Q: The target is a DNA-binding Lrp family transcriptional regulator from Phyllobacterium: MKPVFLQLQCFPGKTYEVAAALFEREIVSELYSTSGDYDLLMKIYIPEDQDIGKFINDNVLDIAGIARSLTTMTFTAF

The starting binder is this nanobody, numbered sequentially along its chain: QVQLQESGGGLVQPGGSLRLSCAASGFTFSDYLMSWVRQAPGEGREWVSDINRSGSNRFYADSVKGRFTIARDNVKNTLYLLMDSLKSDDTAVYYCARRRGFDGGEQDDPRDHWGQGTQVTVSS

Co-folded model of the target and the binder:
Amino acid sequence: MKPVFLQLQCFPGKTYEVAAALFEREIVSELYSTSGDYDLLMKIYIPEDQDIGKFINDNVLDIAGIARSLTTMTFTAF
Amino acid sequence: QVQLQESGGGLVQPGGSLRLSCAASGFTFSDYLMSWVRQAPGEGREWVSDINRSGSNRFYADSVKGRFTIARDNVKNTLYLLMDSLKSDDTAVYYCARRRGFDGGEQDDPRDHWGQGTQVTVSS
């Protein structure tokens, strides 16, 4: 199973609330606050029997307070 | 086909109240997170509030928290912004916007459709 990475930009002052909501969904493998244009970097594993887009929409992008997102799929671990 | 139409703006004195409405058509309203965004003269667009698909999760900009309430009616396909204790700084054109879901990549702005806006003016 390969990881999926998401970078999330949150509305001002909402980063911790968004992080808490992500942890409540019990999907987070790793979650970090980050510098730069995005506020959070998250690693998740999506079950192989699920549609990736639907999983992300239902579990991540339905959280209020997220201004932008970037999803990075992975292919090969070195 | 996707249409968002705001209404309910107007001129109001400081301390007053307004209710904005956004009528949605041309898409399944209940499948989308919705936002209110405002733009004051000479300024960029400012996020005001988000509401998730069911209405169970609502976030507000600090500048409006405690004064504004976002709500949605998924039967009537309508988004609302209830504005109380209005201040001159709230003077702006208010837009409703639809947030697009995951589309396989990078999102510069996930809000893919916007209404024409409704003017709110707070002035003595």

A: All structures and outcomes here are computed predictions, not measurements.

Q: Binder Leu33, in CDR1, rests against target Asp62. Does p.Leu33Gly tighten or loosen the modelled complex?

A: It loosens it. The design cannot be placed reliably on the target, so its contacts are uncertain. Losing the side chain may remove useful packing.

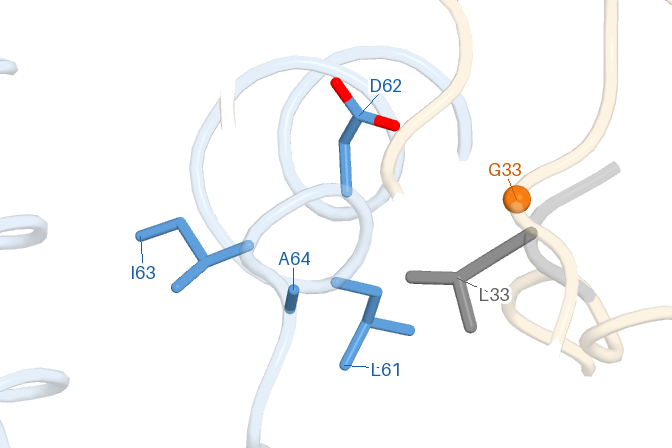
The p.Leu33Gly site, with the old side chain gray, the new residue orange and target Leu61 to Ala64 blue. In every panel, a dashed line is a polar contact in that particular model; only those that persist from model to model count as bonds in the text.

Q: Binder Arg58, in CDR2, only grazes target Ala64. Does p.Arg58Ile gain or lose affinity?

A: It gains a great deal of predicted affinity and becomes the template, the best design so far and the base for further edits. Ile58 also just grazes Ala64. Binder Phe59 trades target Glu17 for Phe11, and binder Gly105 gains a backbone hydrogen bond with target Thr71, so the benefit may be indirect.

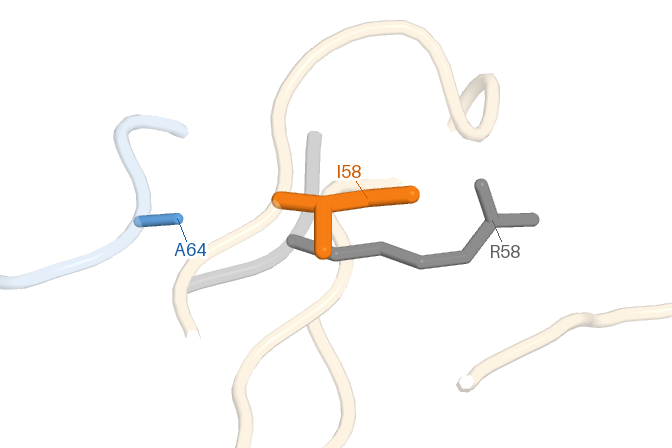
The p.Arg58Ile site with target Ala64.

Q: How does p.Gly105Thr, at the CDR3 glycine bonded to target Thr71, change affinity?

A: Predicted affinity is about unchanged, and the template stays. Thr105 makes no lasting target contact, suggesting that the bond is dispensable.

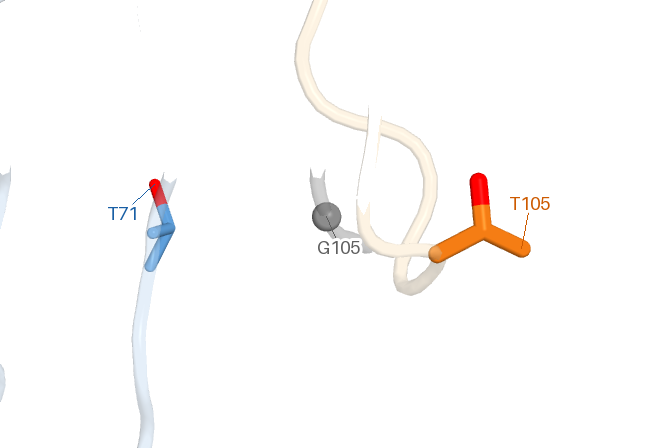
The p.Gly105Thr site with target Thr71.

Q: Binder Phe59, in CDR2, lies against target Phe11, Lys14, Ala64 and Gly65. Would p.Phe59Trp outcompete the template?

A: No, it is predicted to lose badly. Trp59 keeps those neighbours, but binder Arg99 and Gly105 lose hydrogen bonds to the target backbone. The larger ring may shift the binder.

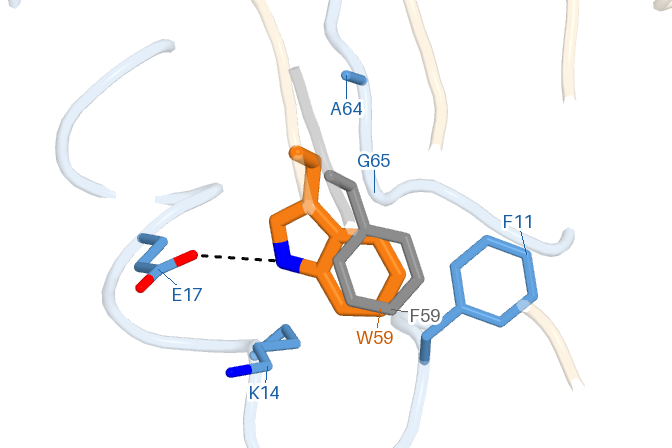
The p.Phe59Trp site with target Phe11, Lys14, Ala64 and Gly65.

Q: Binder Arg111, in CDR3, scarcely reaches target Phe11. Is p.Arg111Phe likely to gain or lose affinity?

A: It is predicted to gain, and becomes the template. Phe111 settles against target Phe11, whose ring probably suits an aromatic neighbour better than a charged one.

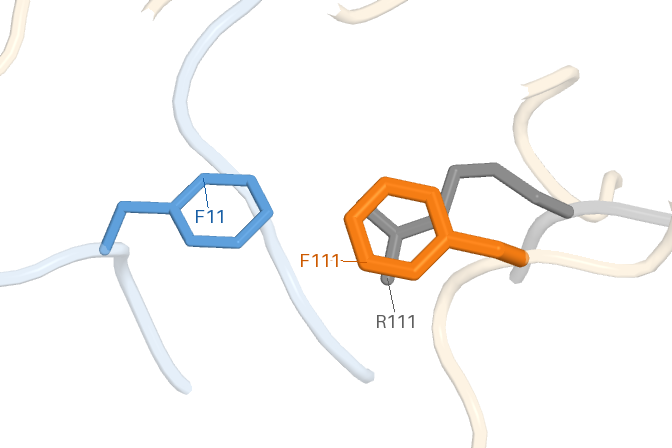
The p.Arg111Phe site with target Phe11.

Q: Binder Pro110, in CDR3, contacts target Phe11 and Ala67. What happens to predicted affinity with p.Pro110Leu?

A: It falls sharply. Leu110 touches target Ala67 and Arg68 but leaves Phe11, and binder Arg99 loses contact with target Phe11 and Ala67. Proline's rigid ring may hold this loop in shape.

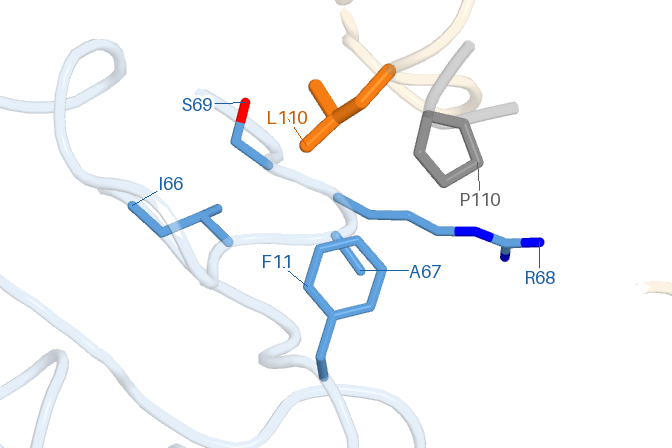
The p.Pro110Leu site with target Phe11, Ala67 and Arg68.

Q: Binder Ile58 skims target Ala64. Does p.Ile58Leu tighten or loosen the complex?

A: Neither; the modelled complex is about as tight, so Ile58 stays. Leu58 is just as peripheral, and either aliphatic shape seems to serve.

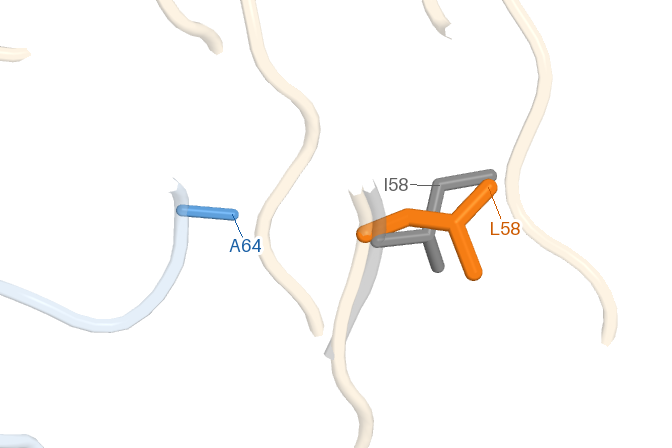
The p.Ile58Leu site with target Ala64.

Q: Binder Asp50, in CDR2, touches target Phe11 and Ala64 and hydrogen-bonds to the backbone of target Gly65. Does p.Asp50Leu gain or lose affinity?

A: It loses predicted affinity. Leu50 keeps the packing without the hydrogen bond, while binder Arg99 loses its hold on target Phe11 and Ala67. These neighbours are nonpolar, so leucine's shape may be the difficulty.

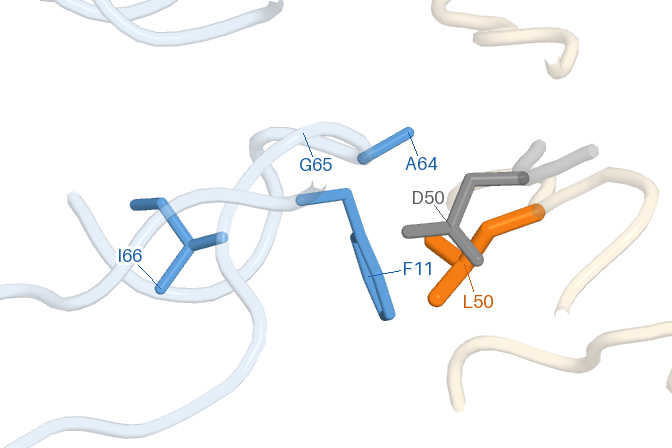
The p.Asp50Leu site with target Phe11, Ala64 and Gly65.

Q: Binder Arg53, in CDR2, forms salt bridges with target Asp58 and Asp62. How does p.Arg53Asn change affinity?

A: It is expected to lower it greatly. Asn53 only brushes target Asp62, probably because a short, neutral side chain cannot span this acidic patch.

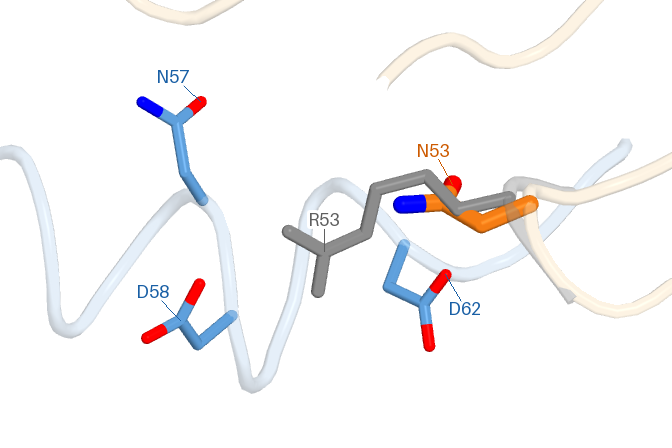
The p.Arg53Asn site with target Asn57, Asp58 and Asp62.

Q: Binder Leu33 still sits against target Asp62. Would p.Leu33Ile outcompete the template?

A: No, the prediction is that it loses. Ile33 keeps that contact, but binder Phe59 leaves target Lys14 and binder Arg99 loses its bond to target Ala67. Branching nearer the backbone may disturb the fit.

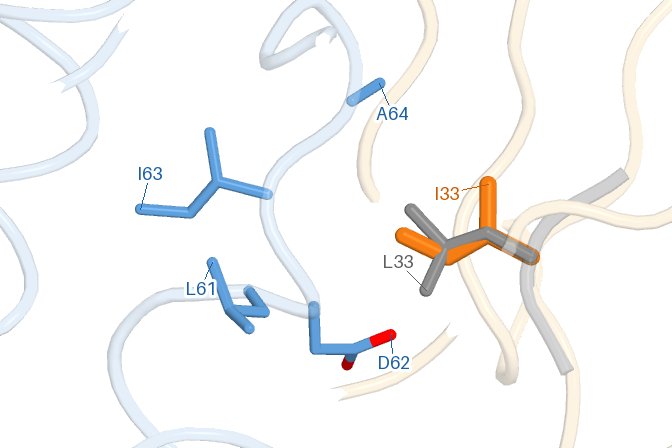
The p.Leu33Ile site with target Leu61 to Ala64.

Q: Binder Phe102, in CDR3, nestles against target Gly53, Ile56 and Thr71, and its backbone bonds to target Asn57. Is p.Phe102Tyr likely to gain or lose affinity?

A: Likely neither; predicted affinity holds, and Phe102 stays. Tyr102 makes the same contacts, so the hydroxyl seems tolerated but unhelpful.

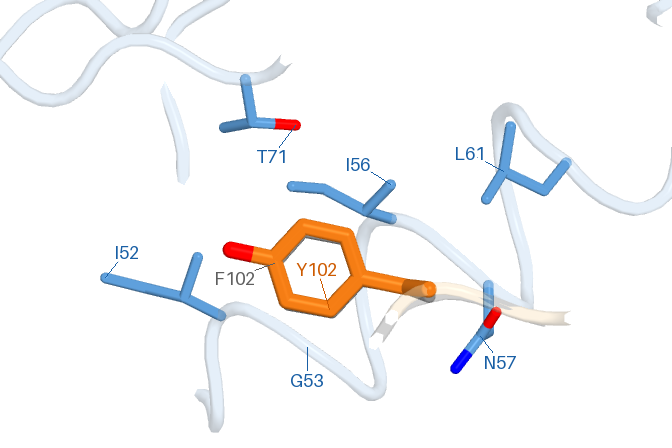
The p.Phe102Tyr site with target Gly53, Ile56, Asn57 and Thr71.

Q: In this template, binder Gly105 lightly touches target Ser69. Describe the change in predicted affinity with p.Gly105Ala.

A: It holds steady, and Gly105 stays. Ala105 touches Ser69 just as lightly, so the added methyl probably has little to engage.

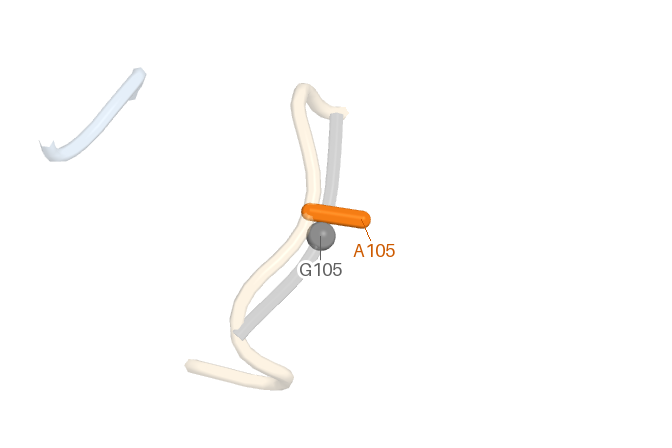
The p.Gly105Ala site, with no target residue near enough to draw.

Q: Binder Asn57, in CDR2, hydrogen-bonds to the backbone of target Ala64. Does p.Asn57Asp tighten or loosen the complex?

A: Neither in the model, so the template stands. Asp57 keeps the bond and adds packing against Ala64. Either side chain can accept a hydrogen bond, which may be what matters.

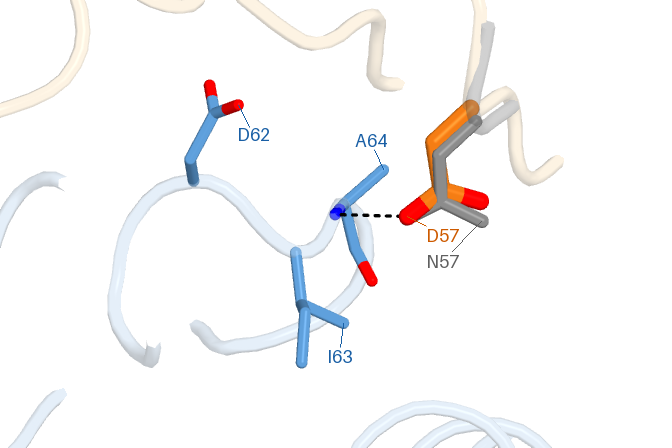
The p.Asn57Asp site with target Asp62, Ile63 and Ala64.

Q: Binder Asp50 still meets target Phe11, Ala64 and the Gly65 backbone. Does p.Asp50Ile gain or lose affinity against the template?

A: It gains markedly in predicted affinity and becomes the template. Ile50 gives up the Gly65 bond but lies against Phe11 and Ala64, while binder Leu33 and Trp47 reach target Ala64 and Pro12, respectively. Since leucine fares worse with the same partners, the gain probably depends on shape as well as hydrophobicity.

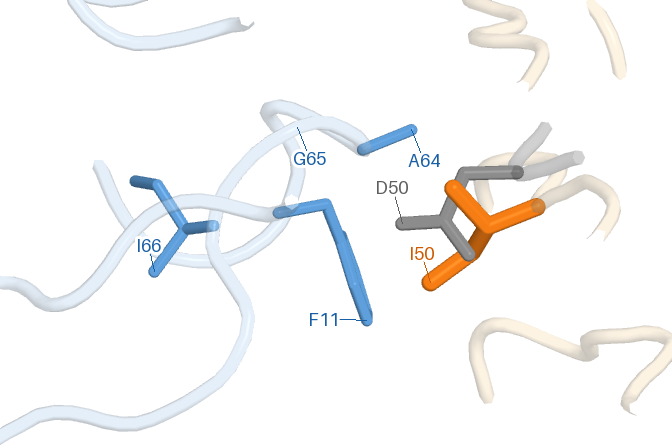
The p.Asp50Ile site with target Phe11, Ala64 and Gly65.

Q: With binder Ile50 against target Phe11 and Ala64, how does p.Ile50Trp change affinity?

A: It lowers predicted affinity steeply. Trp50 keeps both partners, but binder Trp47 and Phe59 lose target Pro12 and Val18, respectively. The bulky ring may push its neighbours away.

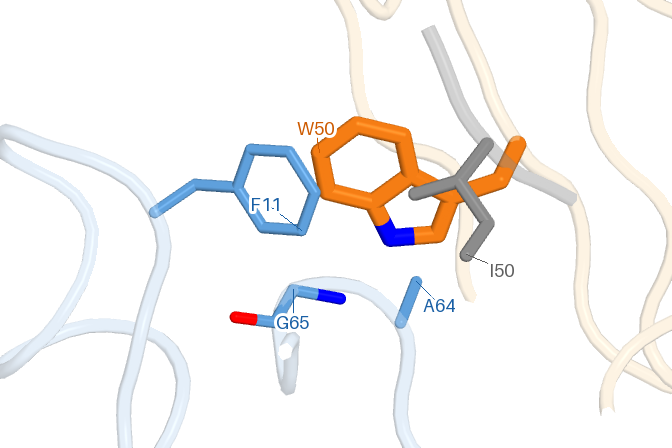
The p.Ile50Trp site with target Phe11, Ala64 and Gly65.

Q: Binder Leu33 now contacts target Asp62 and Ala64. Would p.Leu33Phe outcompete the template?

A: No, it is expected to lose by a wide margin. Phe33 retains both contacts, but binder Asn52 lets go of target Asp62, and binder Arg53 loses its salt bridge to target Asp58. The ring probably crowds this polar network.

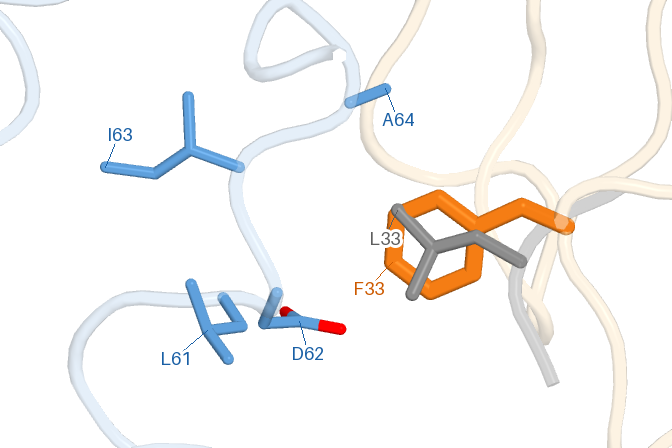
The p.Leu33Phe site with target Leu61 to Ala64.

Q: Binder Arg99, in CDR3, leans on target Leu61 and hydrogen-bonds to the backbones of target Leu61 and Ile66. What happens to predicted affinity with p.Arg99Leu?

A: It falls a long way. Leu99 hardly reaches Ile66, and binder Gln107 loses its bonds to target Arg68 and Ser69. The likely cause is that leucine has neither arginine's reach nor its side-chain hydrogen-bond donors.

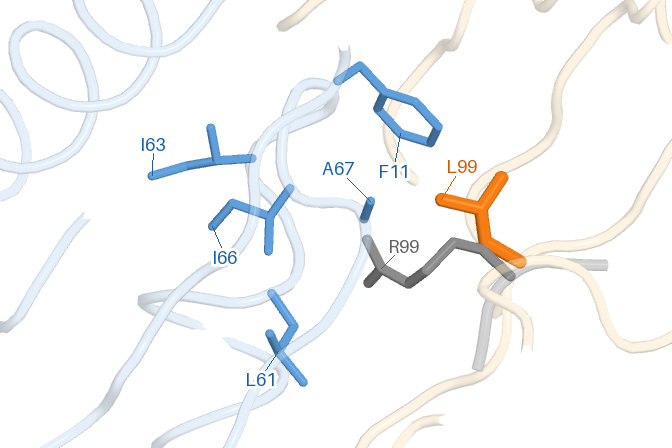
The p.Arg99Leu site with target Phe11, Leu61, Ile66 and Ala67.

Q: Which design is best overall?

A: The one carrying p.Asp50Ile, p.Arg58Ile and p.Arg111Phe. It has a confidently modelled interface and is predicted to bind far better than the start.

Its sequence is: QVQLQESGGGLVQPGGSLRLSCAASGFTFSDYLMSWVRQAPGEGREWVSIINRSGSNIFYADSVKGRFTIARDNVKNTLYLLMDSLKSDDTAVYYCARRRGFDGGEQDDPFDHWGQGTQVTVSS

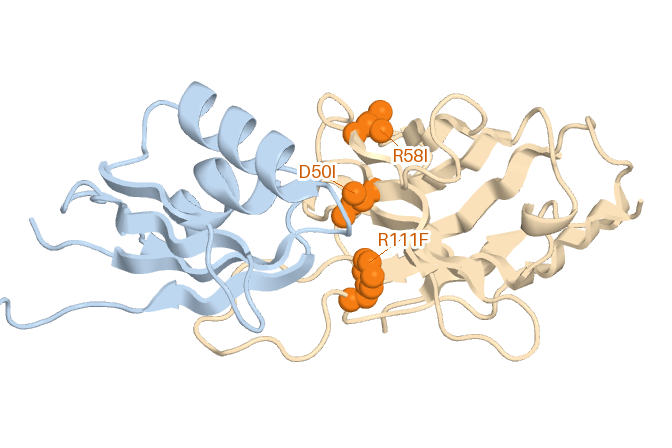
The whole final complex, with the target pale blue, the binder pale orange and side chains that differ from the start as orange spheres.

Q: What does this target want from a binder?

A: The predictions favor closely fitted nonpolar side chains around target Phe11 and Ala64, supplied by binder Leu33, Trp47, Ile50, Phe59 and Phe111. They also favor arginine at binder position 53, for target Asp58 and Asp62, and at 99, for the target backbone. Elsewhere on the binder, they prefer proline at 110 and isoleucine or leucine over arginine at 58. There is latitude for phenylalanine or tyrosine at 102, asparagine or aspartate at 57, and glycine, alanine or threonine at 105.

The edits they disfavor are larger rings at binder positions 33, 50 and 59, glycine at 33, leucine at 110, and shorter, neutral replacements for Arg53 or Arg99. Even isomers differ where packing is close: the predictions favor leucine at 33 but isoleucine at 50.